Shaping a nanobody against a snail profilin

A tryptophan in a helix near the start of the chain is the landmark of this binding site, with a short, greasy strand and a loop rich in acidic residues nearby. The target is profilin, an actin-binding protein, from the snail group Caenogastropoda, and the binder is a 119-residue nanobody. Nothing here is measured in a lab: both the structures and the effects of mutations are computed.

Target: MLELMTWSEIVDNLRTEGNLSMAAIFDLDGEKMAATQGITISKSEVQSLLNSLQIPCTNIYSLYIGGSTVKCMRLDDRTLIGRAPNEVFVAHRSNDVLICAYTPIGNDSSCLGSVKTFALKLNMQAIPGAVATPSLI

Starting nanobody: QVQLVESGGGLVQAGGTLKLSCAASGSIVSDLALAWYRQAPGKQRELVASIIYNGDTDYADSVKGRFTISKDNAENTLYLRMNSLKPEDTAVYYCKASVWEEYRLPKYWGQGTQVTVSS

Folding the sequences together gives this model.
């Protein structure tokens, strides 16, 4: 089923489900796979995001993302949230991709929830052998 | 499954122009995340340019303003037009496609085409 989804369908579903301003999907090397209009996150910035997720830290820190400094906090080993004066940024790592989203201040929980729910769907479909035999399910 | 075949490499003088082609089969280029990479001798493979389904492009700083990535959905082909070539552009150039498949994000690579820029 997921094999039939285009990149456009993937990013449009994410944006619509979360009521997001912008969304993008990158591979784990930082190459852009799909994006809504207006995304300016560079490959080196994606690599910085992925590196920051590897550090088990609860401190607030700054990253340069999409042309602005964003105050970030790591929420768990896969998720960070960032704040700028007029926007919220969320980054979430799945098995194969990094999902990035922007949303207006006040939509933080919806954005975070939608990104995590979408990543869960990808992780479930990415488990090899999960559909190997019907008798195990 | 996607198969990629590069062509158009060769020897060219500094300041010259080349156009690389990457013919794709097994999938439609309009559905792919596509890129050109290059690898010079003794160096790591590096991203040169990328293009996604909606036509958005990204370029390495070293090639901005000189190289243009494009695709032709009717010919199922990815292109790299290289202008104002420099000796440091000498490398094997690879076509790459990324496809979202049922379980994974598999990546497909061409075999590469040699570009040599003499001074």
């Amino acid at each position: 089923m997921l094999e039939l989804m285009t990149w456009s369908e993937i990013v449009d579903n994410l944006r619509t489900e979360g009521n997001l301003s912008m969304a993008a999907i990158f591979d784990l090397d930082g190459e852009k796979m799909a994006a809504t209009q207006g995304i300016t996150i560079s490959k080196s910035e994606v690599q910085s995001l992925l590196n920051s997720l590897q550090i088990p830290c609860t401190n607030i820190y700054s990253l340069y993302i999409g042309g602005s400094t964003v105050k970030c906090m790591r929420l768990d080993d896969r998720t960070l949230i960032g704040r700028a004066p007029n926007e919220v940024f969320v980054a979430h790592r799945s098995n194969d991709v990094l999902i990035c989203a922007y949303t207006p201040i006040g939509n933080d929980s919806s954005c975070l929830g939608s990104v995590k729910t979408f990543a869960l769907k990808l992780n479930m479909q990415a488990i090899p052998g999960a559909v190997a035999t019907p008798s195990l399910i | 499954q996607v198969q990629l075949v590069e062509s158009g490499g060769g020897l060219v003088q500094a300041g010259g122009t080349l156009k690389l082609s990457c013919a794709a089969s097994g999938s439609i280029v309009s559905d792919l995340a596509l890129a050109w990479y290059r690898q010079a001798p003794g160096k790591q493979r590096e991203l040169v340019a990328s293009i996604i389904y909606n036509g958005d492009t990204d370029y390495a700083d070293s090639v901005k303003g000189r190289f243009t990535i494009s695709k032709d959905n009717a010919e199922n082909t990815l292109y790299l037009r290289m202008n104002s070539l420099k000796p440091e552009d000498t490398a094997v150039y690879y076509c790459k496609a990324s496809v979202w498949e049922e379980y994974r994000l598999p990546k497909y690579w061409g075999q590469g085409t040699q570009v040599t820029v003499s001074s």

Residues are numbered sequentially along each chain, not by an antibody scheme. In the starting model, the target's tryptophan, W7, is met by the nanobody's Y53 in CDR2 and by W100 and L105 in CDR3. The binder's A33, I52, S98 and L105 gather around the target's M33, on the strand. Along the charged loop, binder K96 and K107 form salt bridges with target D27, and K96 also pairs with E31. Each round mutates the best design so far, called the parent, and is judged against it.

1. S98→Y, in CDR3, has a negative predicted effect. The parent's serine rests against the target's M33, while the mutant cannot be placed on the target with confidence. Several binder side chains already share this methionine, so there may be no room for an aromatic ring. The starting design remains the parent.

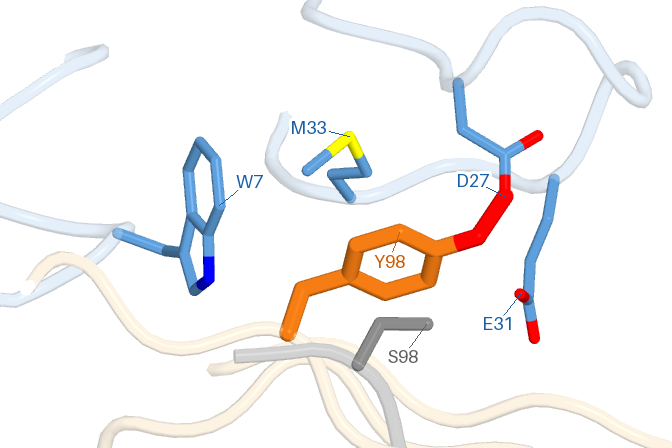
S98→Y near target W7, D27, E31 and M33, with the old side chain in gray, the new one in orange and the target's residues in blue. In every panel, a dashed line is a polar contact in that particular model; the description keeps to bonds found in a majority of the models.

2. Y53→K, in CDR2, is predicted to impair binding. The tyrosine lies against the target's W7, S8 and A34 and makes a hydrogen bond to the backbone of target A35. With lysine, no reliable complex emerges. A flexible, charged chain is probably a poor substitute for a flat ring on this uncharged patch, and the mutation is dropped.

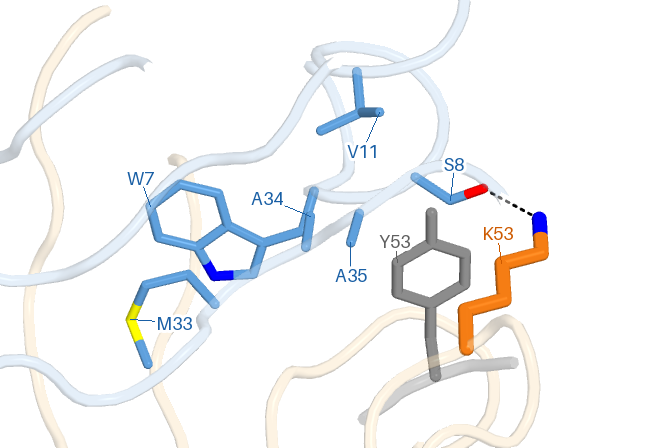
Y53→K beside target W7, S8, V11, M33, A34 and A35.

3. A35→K, N54→I and E102→N come together, and their predicted effect is negative. In the parent, binder A35 in CDR1 grazes the target's E31, N54 in CDR2 hydrogen-bonds to the backbone of target A35, and E102 in CDR3 sits near a like charge, the target's E3. Isoleucine cannot make that side-chain hydrogen bond, which could outweigh any relief from removing the repulsion. But the mutant's pose is uncertain and no single change can be blamed. None is kept.

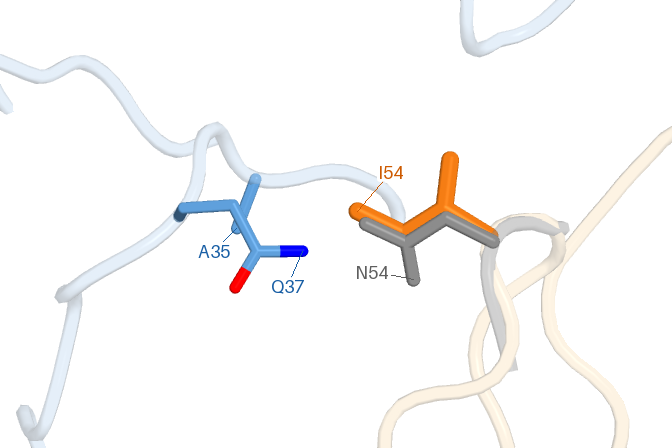
N54→I near target A35 and Q37, with the variant laid onto the parent's pose.

4. Y53→R, S98→T and L105→T are predicted to impair binding as a set. They alter the binder's contacts with both W7 and M33: the ring at 53 becomes a charged chain, the serine gains a branch, and the CDR3 leucine that spans target W7, D27 and M33 becomes shorter and more polar. No dependable binding mode is found. The result resembles the one with lysine at 53, although three changes share responsibility, and the parent stands.

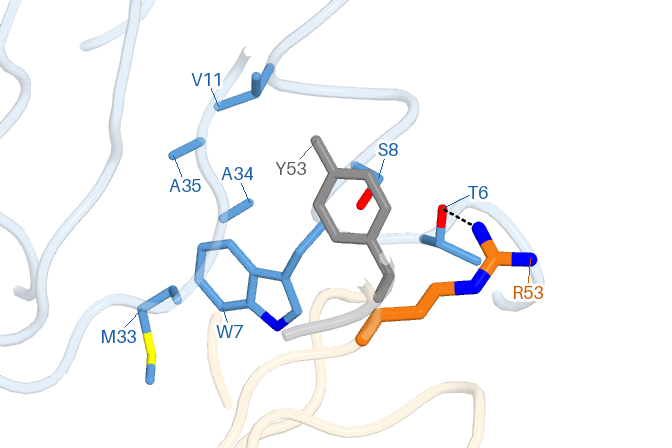
Y53→R among target T6, W7, S8, V11, M33, A34 and A35.

5. For A33→I, E101→Y and R104→V, the predicted effect is negative. Binder A33, in CDR1, sits against the target's M33. In CDR3, E101 has no steady partner and R104 only brushes target D96. Isoleucine might crowd the methionine, or the other two might reshape their loop, but without a trustworthy model of the complex these remain guesses. All three are discarded.

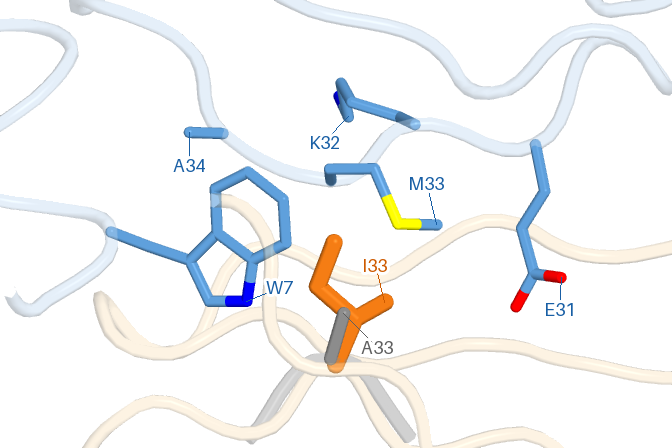
A33→I near target W7, E31, K32, M33 and A34, with the variant laid onto the parent's pose.

6. L32→I, in CDR1, is predicted to impair binding. The leucine makes only glancing contact with the target's W7, yet its isomer leaves the nanobody without a well-defined position. The contacts do not explain this. Branching closer to the backbone may disturb the loop's shape. Leucine stays.

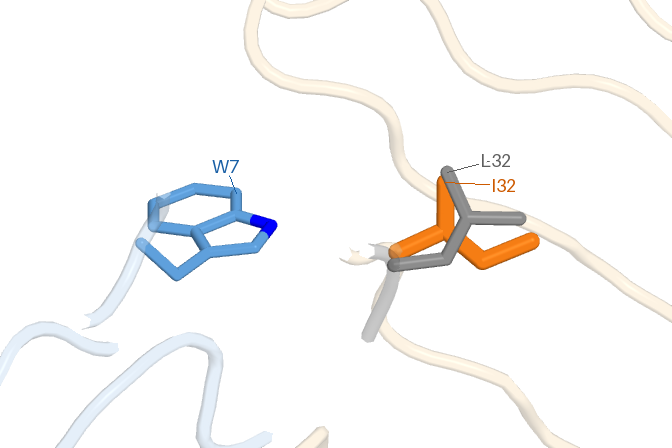
L32→I next to target W7.

7. Y53→F has a positive predicted effect. Losing the hydroxyl costs the hydrogen bond to the backbone of target A35, but the ring keeps its hold on W7, S8 and A34 and now also meets V11. Set beside the lysine and arginine variants, this suggests that the patch values a nonpolar ring more than a polar tip. The F53 design becomes the parent.

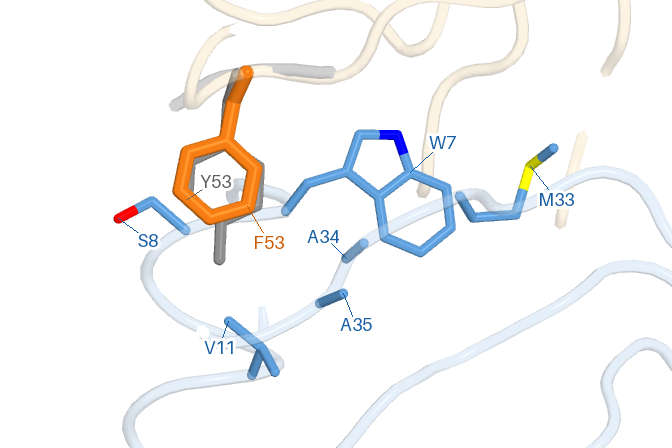
Y53→F with target W7, S8, V11, M33, A34 and A35.

8. A35→S, S50→Y, N54→F and Y103→P are predicted to impair binding severely. The binder's small A35 and S50 both skim the target's E31, N54 bonds to the strand's backbone, and Y103 in CDR3 leans on target Q125. The set adds two bulky rings to CDR2, removes that hydrogen bond and constrains CDR3 with a proline. Any of these could account for the loss of a credible pose, and the parent is unchanged.

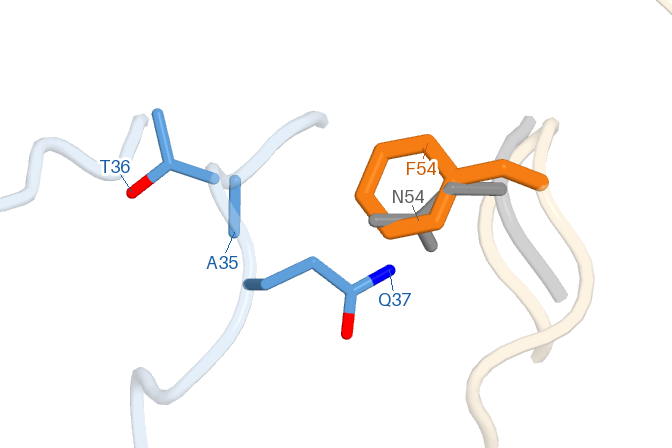
N54→F near target A35, T36 and Q37, with the variant laid onto the parent's pose.

9. K96→N, at the base of CDR3, has a large negative predicted effect. The lysine forms salt bridges with the target's D27 and E31, whereas asparagine is neutral and much shorter, and the mutant finds no convincing position. Since this is the only change, it is good evidence that the position matters, most likely because it sets a positive charge between the two acids. Lysine is retained.

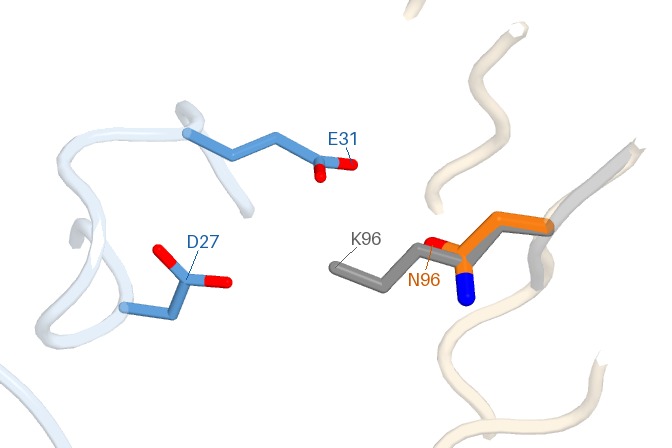
K96→N near target D27 and E31, with the variant laid onto the parent's pose.

10. With S50→M, in CDR2, the predicted effect is strongly negative. Serine is only just in touch with the target's E31, and with methionine the modelled complex becomes unreliable. Like the tyrosine of round 8, methionine may be too large for a spot beside a glutamate that the binder's Y37 and K96 already engage. A light contact need not mean spare room, and serine stays.

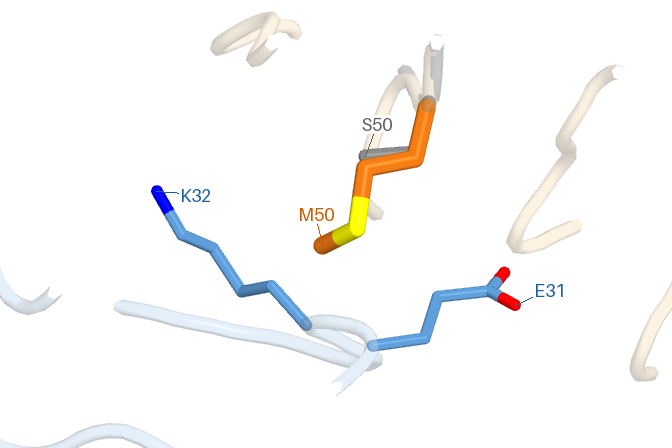
S50→M near target E31 and K32, with the variant laid onto the parent's pose.

11. D31→K, A35→M, E102→K and Y103→F together are predicted to impair binding greatly. In the parent's CDR1, D31 grazes target W7 and A35 grazes target E31. In CDR3, E102 has no lasting contact and Y103 rests on target Q125. The mutant has no settled pose, so the two charge reversals cannot be separated from the added bulk at 35 or the lost hydroxyl at 103. The set is rejected.

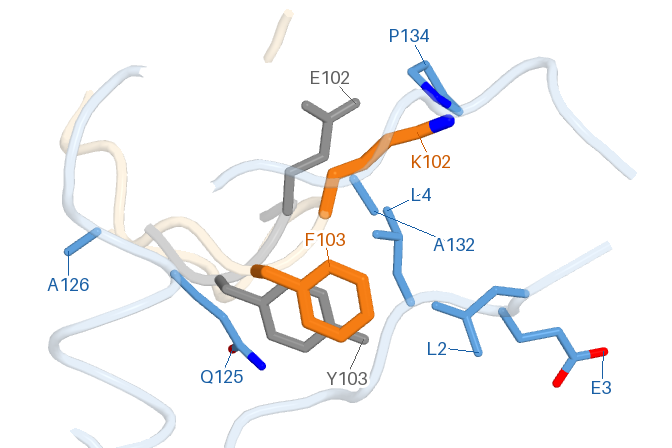
Y103→F and E102→K near target L2, E3, L4, Q125, A126, A132 and P134.

12. W100→F, in CDR3, is predicted to improve binding. The smaller ring still sits on the target's W7 and I10, but exchanges L122 for F118. Elsewhere, binder Y103 also reaches F118, and binder A35 and L47 close in on target E31, while L105 leaves M33 and K107 no longer presses against D27. The gain may therefore come from a resettling of the interface as much as from the ring itself. F100 is carried forward.

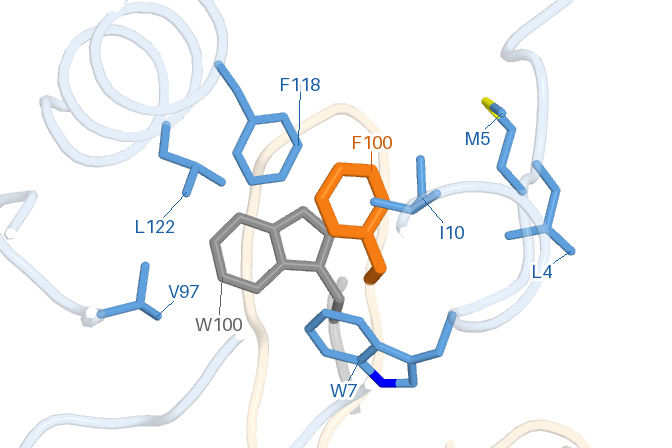
W100→F among target L4, M5, W7, I10, V97, F118 and L122.

13. The predicted effect of V99→P, E102→L and Y103→G, all in CDR3, is positive. Proline, like the valine before it, hardly touches target W7. The glutamate at 102 only skimmed the target's E3 and Q125, but leucine nestles against both, and against L2 and L122. Glycine gives up the tyrosine's packing on target F118, K121, L122 and Q125 and makes a backbone-to-backbone hydrogen bond with L122. Binder L105 returns to D27 and M33, and K107 gains a salt bridge with D29, though A35 and L47 lose their packing on the target. A reshaped loop with a greasier tip plausibly fits better, but the credit belongs to the trio, which passes into the new parent.

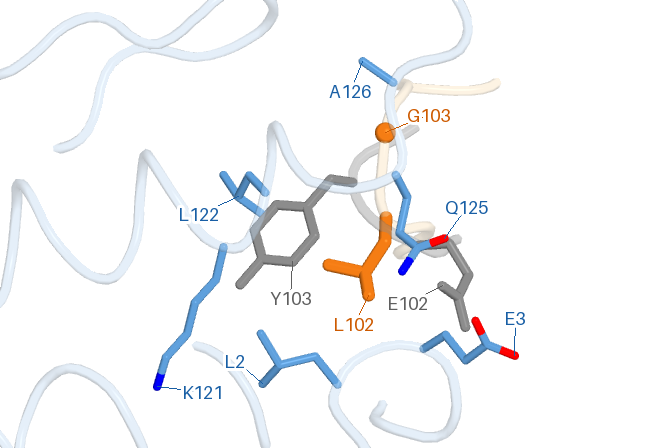
Y103→G and E102→L near target L2, E3, K121, L122, Q125 and A126, with the old binder laid onto the new pose.

14. I28→S, in CDR1, leaves predicted binding essentially unchanged. Neither side chain makes a steady contact with the target, which fits a position outside the interface. The parent keeps its isoleucine.

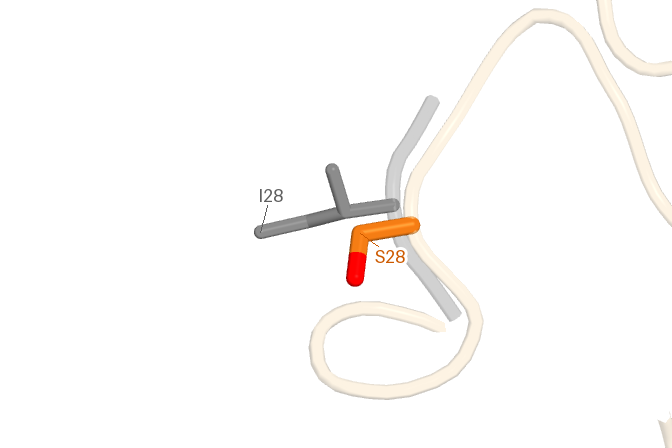
I28→S, with no target residue close enough to be drawn.

15. I28→S, F100→W, E101→R and P106→V are together predicted to improve binding. The phenylalanine at 100 was lying against target L2, W7, I10 and L122. Tryptophan keeps the last three, adds D96 and hydrogen-bonds to Q125, something phenylalanine's ring cannot do. R101 now grazes target L4, while positions 28 and 106 remain out of steady contact. Binder R104 gains a salt bridge with target D96, L105 gains a backbone hydrogen bond to it, and S98 rests on M33 again. In exchange, L102 leaves E3 and L122, and G103 loses its hydrogen bond. Given round 12, the better ring at 100 may depend on the surrounding loop, though its contribution is not isolated here. All four mutations are carried forward.

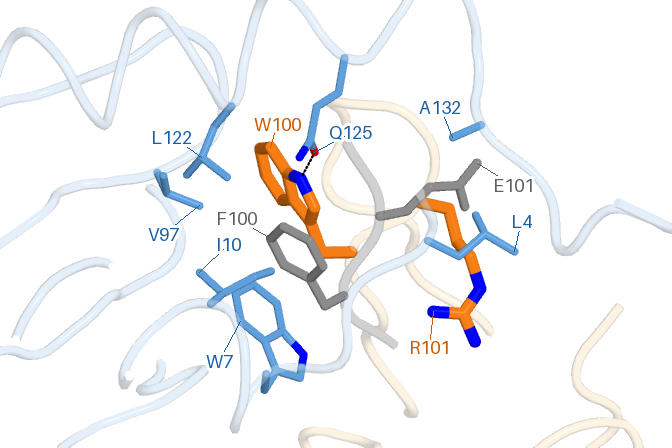
F100→W and E101→R near target L4, W7, I10, V97, L122, Q125 and A132.

16. F53→M has a negative predicted effect. Methionine keeps the target's W7 and S8 and picks up T6, but lets go of V11 and A34. A new salt bridge between binder D56 and target K32 appears, while W100 loses its contact with D96. Being nonpolar is apparently not enough at 53, where a ring seems better at spanning helix and strand. Phenylalanine stays.

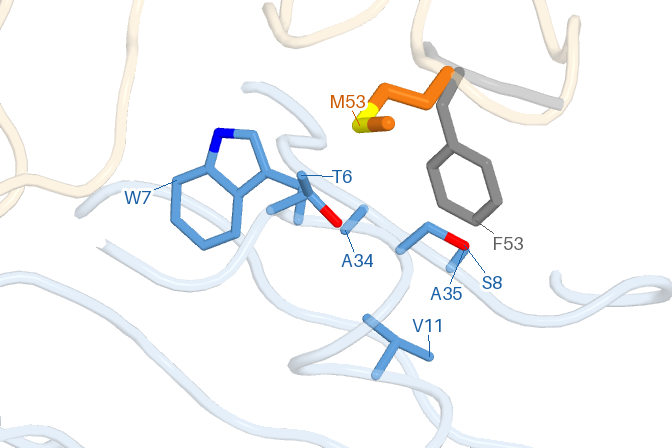
F53→M beside target T6, W7, S8, V11, A34 and A35.

The best design overall is the one from round 15, which carries I28→S, Y53→F, V99→P, E101→R, E102→L, Y103→G and P106→V, with tryptophan back at 100. It is predicted to bind far better than the starting nanobody, and its interface is modelled with confidence.

Final nanobody: QVQLVESGGGLVQAGGTLKLSCAASGSSVSDLALAWYRQAPGKQRELVASIIFNGDTDYADSVKGRFTISKDNAENTLYLRMNSLKPEDTAVYYCKASPWRLGRLVKYWGQGTQVTVSS

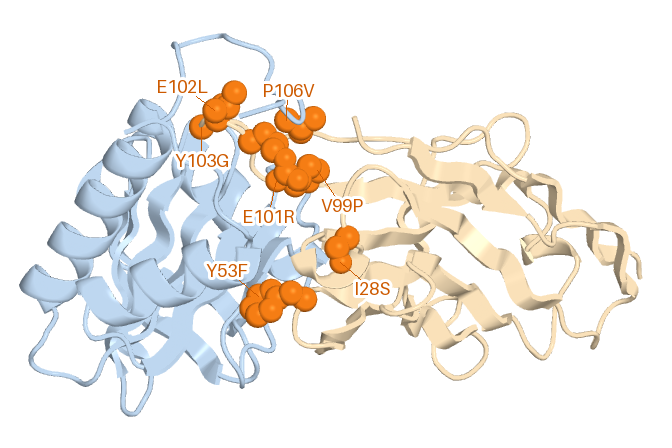
The whole final complex, with the target in pale blue, the binder in pale orange and the side chains that differ from the start as orange spheres.

What the predictions favor on this target is nonpolar packing around W7 and M33, bordered by complementary charges. At binder position 53 they prefer phenylalanine, which links the target's W7 and V11 to A34. At 100 they accept either aromatic ring tested against W7 and I10, and L105 covers both W7 and M33. The target's acidic loop calls for positive partners, with the clearest evidence for binder K96 against D27 and E31. In the final model, binder K107 also pairs with D27 and D29, R104 with D96, and D58 with K32, while N54 hydrogen-bonds to the strand's backbone. The leucine at 102 and glycine at 103 are supported only as part of a combination.

The predictions argue against a charged or flexible chain at binder position 53, the loss of lysine at 96, bulky replacements for the serines at 50 and 98, and isoleucine at 32. Keeping binder A33 and A35 small also looks prudent, though they were only ever changed alongside other residues.